# A helical minibinder against a trypsin-like peptidase domain

Our target was a trypsin-like peptidase domain-containing protein from Gammaproteobacteria: IGRAAPAVVNVYNRGLNTNSHNQLEIRTLGSGVIMDQRGYIITNKHVINDADQIIVALQDGRVFEALLVGSDSLTDLAVLKINATGGLPTSPIN

We began with this 63-residue minibinder: MPSKEDRKVFRRIIRKLRKRKARFLLEDEGYTEEEVLDVFENGTYEQFDEIHERFFKKLRRDN

Predicted starting complex, target first:
Amino acid sequence: IGRAAPAVVNVYNRGLNTNSHNQLEIRTLGSGVIMDQRGYIITNKHVINDADQIIVALQDGRVFEALLVGSDSLTDLAVLKINATGGLPTSPIN
Amino acid sequence: MPSKEDRKVFRRIIRKLRKRKARFLLEDEGYTEEEVLDVFENGTYEQFDEIHERFFKKLRRDN
């Protein structure tokens, strides 16, 4: 039976909507990949566009707020950073 | 705020990924060079989001 790769994470774009009375709402849900033990994650740029908060949920149940390091329109990709104190499952890009 | 090291990591990653995306479009999706340039110039246009997501899915799968 197939299973998702352990380095794959859920990425949540949360933001204030002018119609939401200052409540954070999920704008977009997407996927990401943890690249290495330093906590860099690749996701789609359109997933994190205009986010007020970015949340990353690992398959083991841990949840982190992520820093947007940068994004690239040409690839529609963005790099995030989380600060984890424990080991991370990773899938490096060669 | 991203550190100087974070920005260096970002630039290195994106340089690699741009090359992999161009190869993906040419070799896996059968795009011509003109079509690849169009995706790069207009890739944030909503009608191209599907190809971007297919690239990301392949990137996740191939690692």

The site on the target combined a largely hydrophobic stretch of strands, including Tyr40, Ile42, Val69, Leu77 and Val79, with a segment running from Asp72 to Asp76. His46 and the terminal Ile93 and Asn94 lay at its edges. The binder met this surface mainly with its first and third helices. Every structure and binding effect described here was computed, and none was measured.

## The two contact helices

The first design put arginine in place of Glu53, tyrosine in place of Phe56 and lysine in place of Arg60, all in the binder's third helix. On the target, Glu53 had hydrogen-bonded to His46, Phe56 had rested on a patch including Ile42 and Leu77, and Arg60 had hydrogen-bonded to Ser31. Predicted affinity was lower than for the start, which remained the current lead. None of the new residues held a steady contact, suggesting that this end of the helix had loosened.

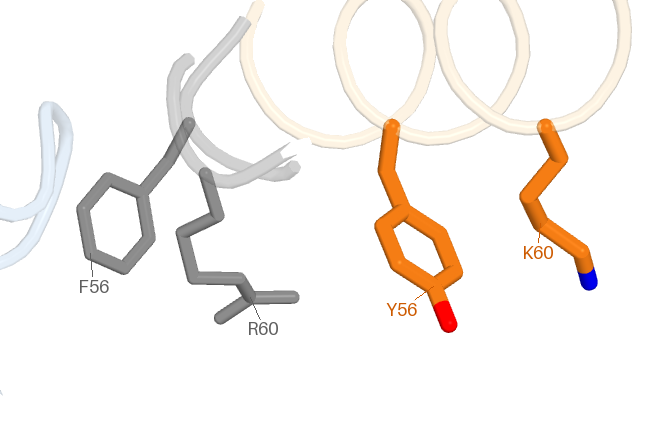
Tyrosine in place of Phe56 and lysine in place of Arg60, with old side chains gray and new ones orange; target residues, blue in these close-ups, are here too distant to draw. Here and below, any dashes link polar atoms that lie close in one sampled model; the text goes by what most predictions agree on, which may be fewer bonds.

In the first helix came phenylalanine in place of Ile13, asparagine in place of Arg18 and tryptophan in place of Arg20. Ile13 had touched the target's Met35, Ile42 and Val79, Arg18 had formed a salt bridge with its Asp72, and Arg20 had leaned on its Ile93. By the model, this design was far less likely to bind. It could not be placed reliably, so added bulk and the lost charge pair were only possible explanations.

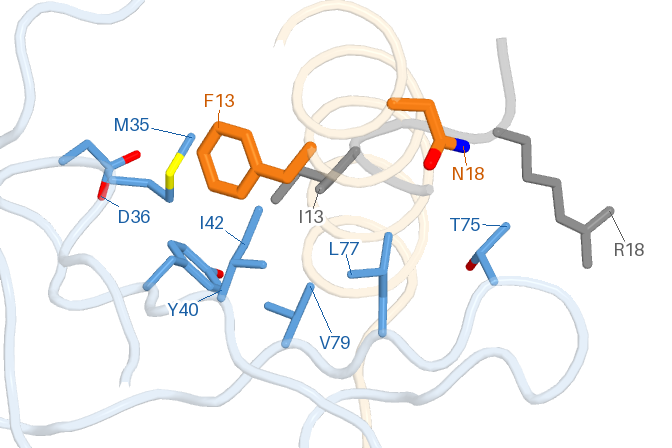
Phenylalanine in place of Ile13 and asparagine in place of Arg18, with target residues including Met35, Ile42, Thr75 and Val79.

Next was asparagine in place of the binder's His52, which had lain against the target's Asp76. Predicted affinity was essentially unchanged, and the current lead stayed. The asparagine hydrogen-bonded to the target's Asn44 and Asp76 backbone, but the salt bridge from binder Glu5 to target Arg38 disappeared. Gains and losses may have cancelled.

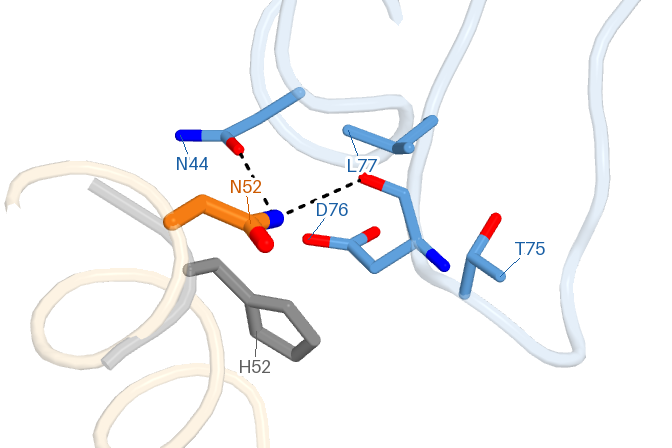
Asparagine in place of His52, beside the target's Asn44, Thr75, Asp76 and Leu77.

We then had lysine in place of Phe48, a third-helix residue without a stable partner on the target. This was predicted to strengthen binding, and the design became the current lead. The lysine had no lasting contact either, though the binder's Gln47 gained a hydrogen bond to the backbone of target Leu74. Perhaps a positive charge suited the acidic neighborhood, but the contacts did not establish that.

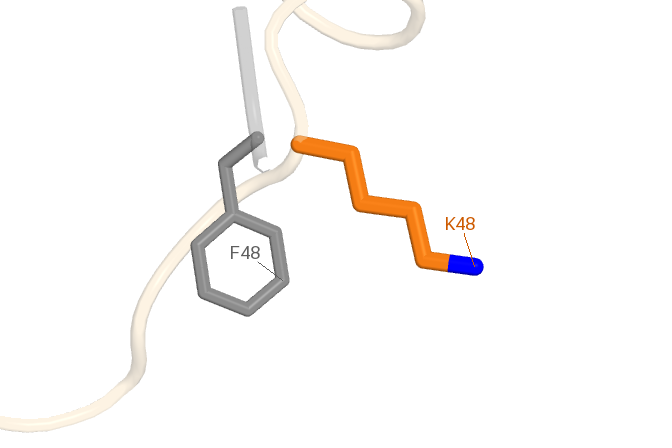
Lysine in place of Phe48, with no target residue near enough to draw.

On that background came histidine in place of Phe56, whose ring covered a broad target patch including Val33, Ile42 and Leu77. Predicted affinity was much lower. The histidine made no steady contact, and the binder's Gln47 lost its new hydrogen bond. The polar ring may have suited this particular packing arrangement poorly.

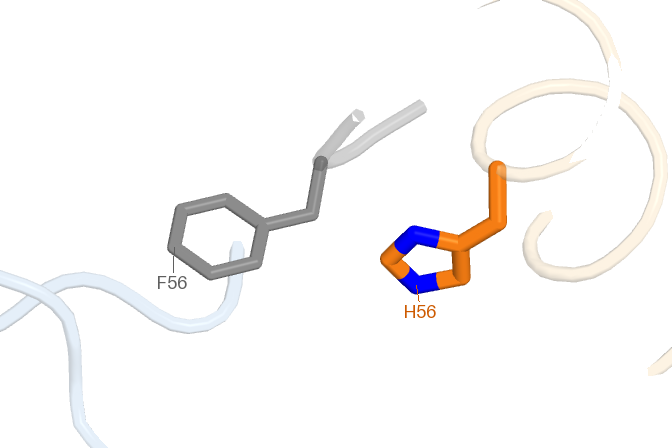
Histidine in place of Phe56, with no target residue within drawing distance.

## The rim of the site

The following design combined arginine in place of Lys16, isoleucine in place of Lys21 and serine in place of Asp49. Of these, only Lys21 had consistently touched the target, at Thr75 and the Leu74 backbone. The model made this design more likely to bind, and all three replacements entered the current lead. Arg16 reached the target's Asn94, while Ile21 and Ser49 only grazed the surface. The binder's Lys48 now hydrogen-bonded to the backbone of target Ser73 and Leu74, and its Tyr45 met target His46. The third helix seemed to have settled differently, though no single replacement could take the credit.

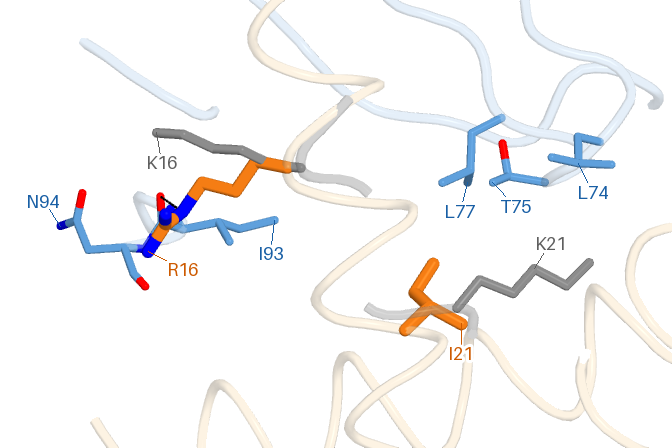
Isoleucine in place of Lys21 and arginine in place of Lys16, near the target's Leu74, Thr75, Leu77, Ile93 and Asn94.

Then came glutamate in place of Ser49, which had just brushed the target's Asn44, His46 and Asp76. Predicted affinity hardly moved, so serine stayed. The longer side chain lay against target His46, a peripheral contact that apparently added little.

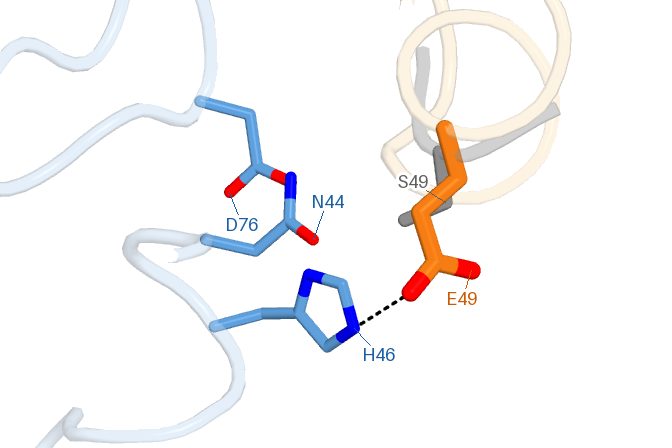
Glutamate in place of Ser49, with the target's Asn44, His46 and Asp76.

## The first helix and its neighbors

Another design had leucine in place of Arg18, the residue that paired with the target's Asp72 and lay across its Leu74 and Thr75. This was predicted to weaken binding greatly, and the model found no trustworthy placement for the binder. Leucine can supply hydrophobic surface but has neither arginine's reach nor its charge, so the salt bridge was probably an anchor.

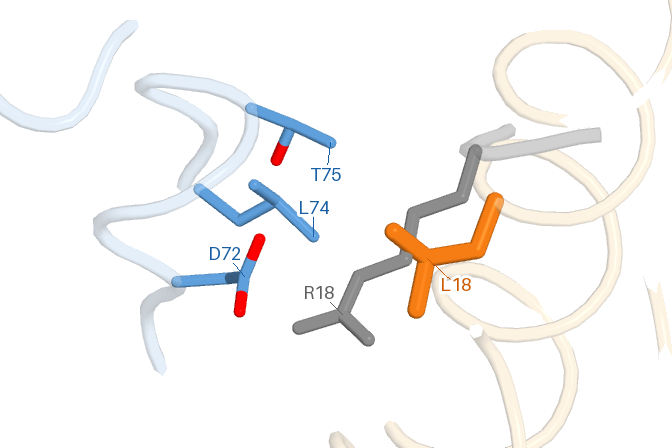
Leucine in place of Arg18, with the target's Asp72, Leu74 and Thr75.

One position earlier, we had aspartate in place of Leu17, which had nestled among the target's Ile42, Leu77 and Ile93. Predicted affinity was lower. Aspartate retained only the Leu77 contact, and a short, charged side chain presumably fitted this oily hollow poorly.

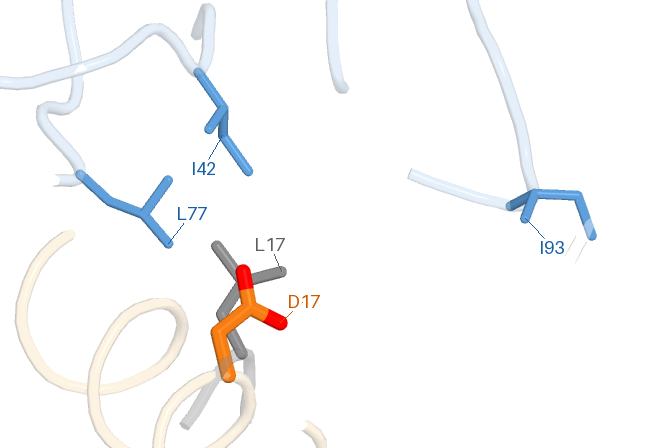
Aspartate in place of Leu17, facing the target's Ile42, Leu77 and Ile93.

Next came methionine in place of Phe10, serine in place of Arg20 and leucine in place of His52. Phe10 had covered the target's Val69 to Ser71 and Val79. Arg20 had hydrogen-bonded to the backbone of target Asn94, and His52 to target Asn44 and the Thr75 backbone. The combination was far less likely to bind, by the model. Methionine lost the target's Ser71, serine scarcely reached the surface, and leucine packed without hydrogen bonds. Any of these losses could have contributed.

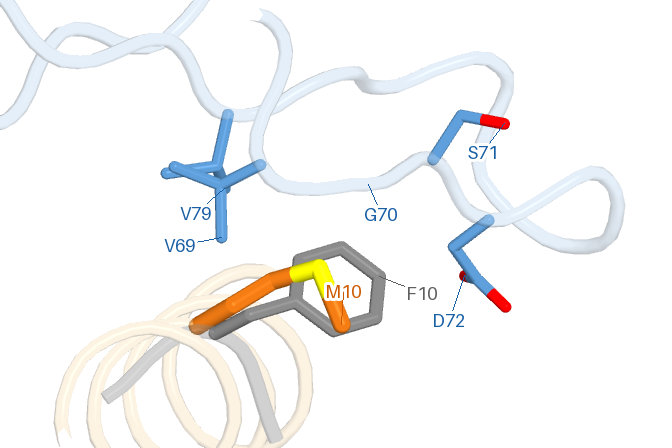
Methionine in place of Phe10, over the target's Val69, Gly70, Ser71, Asp72 and Val79.

A further design carried valine in place of Ile13, isoleucine in place of Arg18 and tyrosine in place of His52. On the target, these had respectively touched Ile42 and Val79, paired with Asp72, and bonded to Asn44 and Thr75. Predicted affinity was far lower. The binder shifted, with valine keeping only target Val79 and isoleucine making no salt bridge, although tyrosine preserved the bond to target Thr75. Losing Arg18 was a plausible cause, given the earlier leucine result, but it was not isolated here.

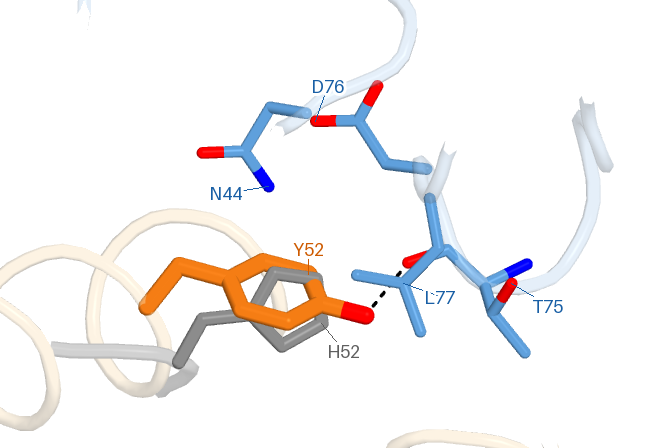
Tyrosine in place of His52, beside the target's Asn44, Thr75, Asp76 and Leu77.

## The third helix and the hydrophobic patch

We also had aspartate in place of Ser49, restoring the starting residue where serine had skimmed the target's Asn44, His46 and Asp76. Predicted affinity was about the same, and serine was retained. Aspartate hydrogen-bonded to target Asn44 but sat near the like charge of Asp76, perhaps an even trade. This suggested that the earlier gain from three replacements owed little to position 49.

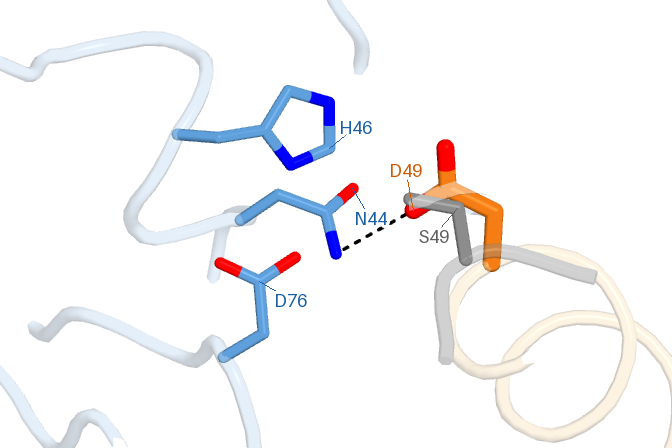
Aspartate in place of Ser49, near the target's Asn44, His46 and Asp76.

Then came asparagine in place of Tyr45, tyrosine in place of Lys48 and leucine in place of Phe56. Tyr45 had touched the target's His46, Lys48 had bonded to its Ser73 and Leu74 backbone, and Phe56 by now touched only its Ile93. Together they were predicted to weaken binding sharply. Asparagine and leucine had no steady partners, and the new tyrosine merely rested on target Leu74. The missing backbone bonds may have mattered, though the effects could not be separated.

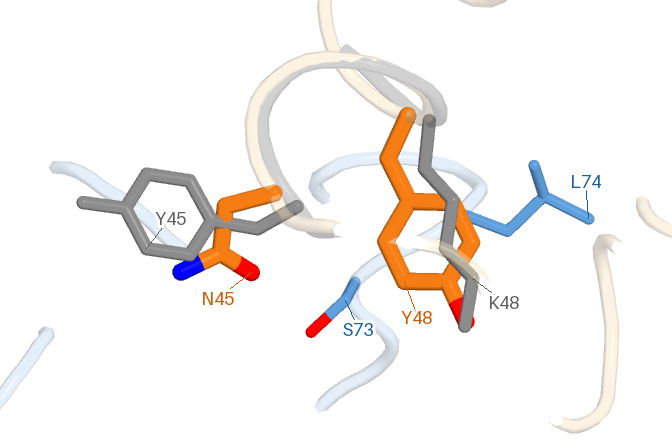
Tyrosine in place of Lys48 and asparagine in place of Tyr45, with the target's Ser73 and Leu74.

In the first helix we had valine in place of Leu17, the residue set against the target's Ile42, Leu77 and Ile93. Predicted affinity was much lower, a larger drop than with aspartate. Valine still touched all three partners, so the contacts did not explain it. Both replacements were shorter than leucine and less favorable in a helix, which may have counted for more than hydrophobicity alone.

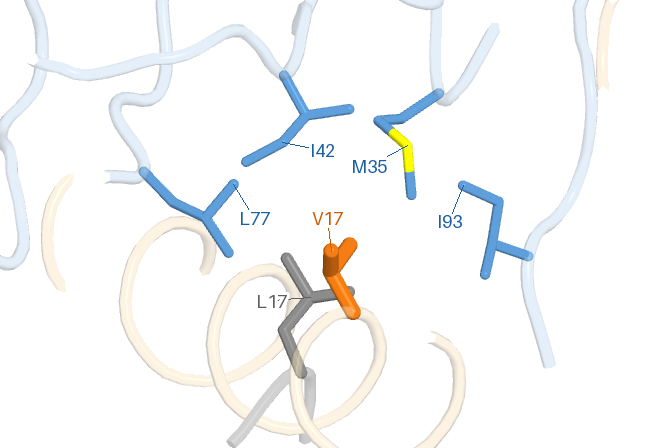
Valine in place of Leu17, with the target's Met35, Ile42, Leu77 and Ile93.

The next design put serine in place of Phe56, at its contact with the target's Ile93. By the model it was about as likely to bind as the current lead, which stayed. Serine made no stable contact. Histidine here had been tested when the ring covered a broad patch, so the position had probably become less important as the interface rearranged.

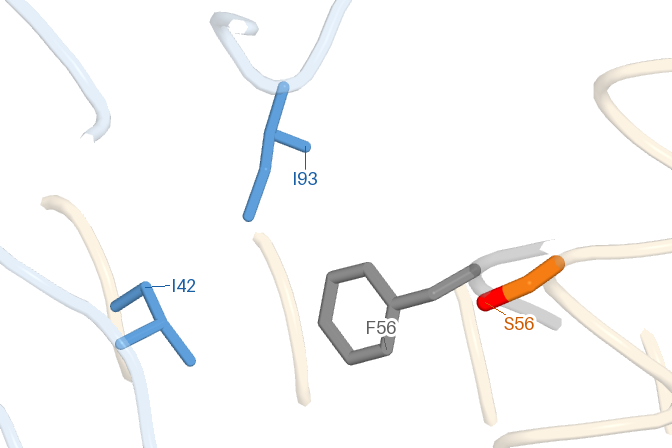
Serine in place of Phe56, with the target's Ile42 and Ile93.

## The target's tail and the loop around Thr75

We then had proline in place of Arg16, a first-helix residue that had lain against the target's Asn94. The predicted result was much weaker binding. Proline lost that contact, and the binder's Leu17 came away from target Ile42. Lacking a backbone amide hydrogen, proline probably distorted the helix just beside Leu17 and Arg18.

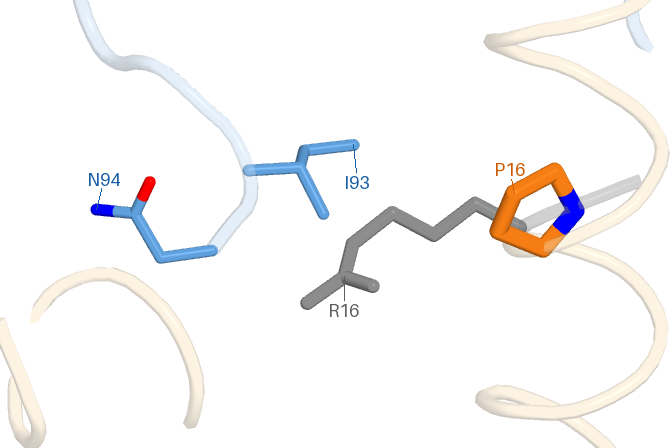
Proline in place of Arg16, near the target's Ile93 and Asn94.

Asparagine in place of His52 came up again, now with the histidine bonded to the target's Asn44 and Thr75 backbone and touching its Asp76 and Leu77. Predicted affinity was higher, and this design became the current lead. Asparagine kept the Thr75 bond and Leu77 contact, while the binder's Lys48 gained packing against target Leu74 and Thr75. The smaller side chain may have let Lys48 settle closer, a benefit unavailable earlier, when position 48 held phenylalanine.

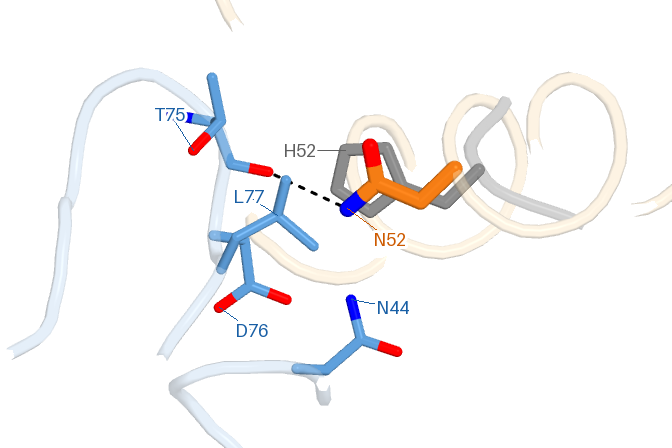
Asparagine in place of His52, with the target's Asn44, Thr75, Asp76 and Leu77.

Another design combined isoleucine in place of the second helix's Phe40, phenylalanine in place of Tyr45 and arginine in place of Lys48. Phe40 had touched the target's Leu74, Tyr45 its His46, and Lys48 its whole stretch from Ser73 to Asp76. By the model, binding became far less likely. Isoleucine and phenylalanine made only glancing contacts, and arginine engaged target Leu74 alone. Conserving chemical character evidently did not conserve the fit, though no one replacement could be blamed.

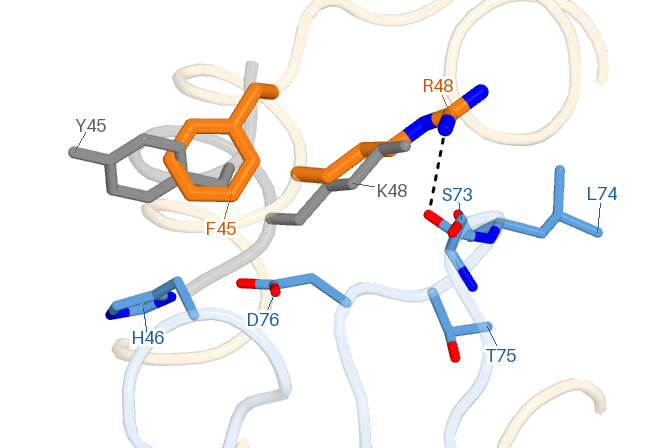
Arginine in place of Lys48 and phenylalanine in place of Tyr45, with the target's His46 and Ser73 to Asp76.

## The whole interface

The best design overall carried Arg16, Ile21, Lys48, Ser49 and Asn52. Its interface was modelled with confidence, and its predicted affinity was far higher than at the start.

Its sequence was: MPSKEDRKVFRRIIRRLRKRIARFLLEDEGYTEEEVLDVFENGTYEQKSEINERFFKKLRRDN

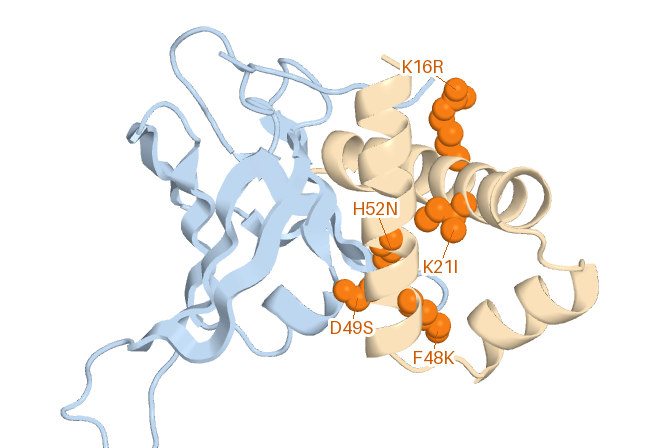
The final complex, with the target pale blue, the binder pale orange and side chains that differ from the start as orange spheres.

The predictions favored an unbroken first helix with leucine at binder position 17, filling the hollow between the target's Ile42, Leu77 and Ile93, and arginine at 18, pairing with its Asp72. The binder's Phe10 and Ile13 extended the hydrophobic face, and its Arg16 and Arg20 bonded to the backbone of target Asn94, though those contacts were less directly tested.

In the third helix, the predictions favored lysine at 48 with a compact, polar asparagine at 52, together offering hydrogen bonds to the target backbone from Ser73 to Thr75. Binder position 49 tolerated serine or either acidic residue, while the value of phenylalanine at 56 depended on the surrounding design. What the model argued against most clearly was shortening Leu17, giving up Arg18, or putting proline into the helix that carried them.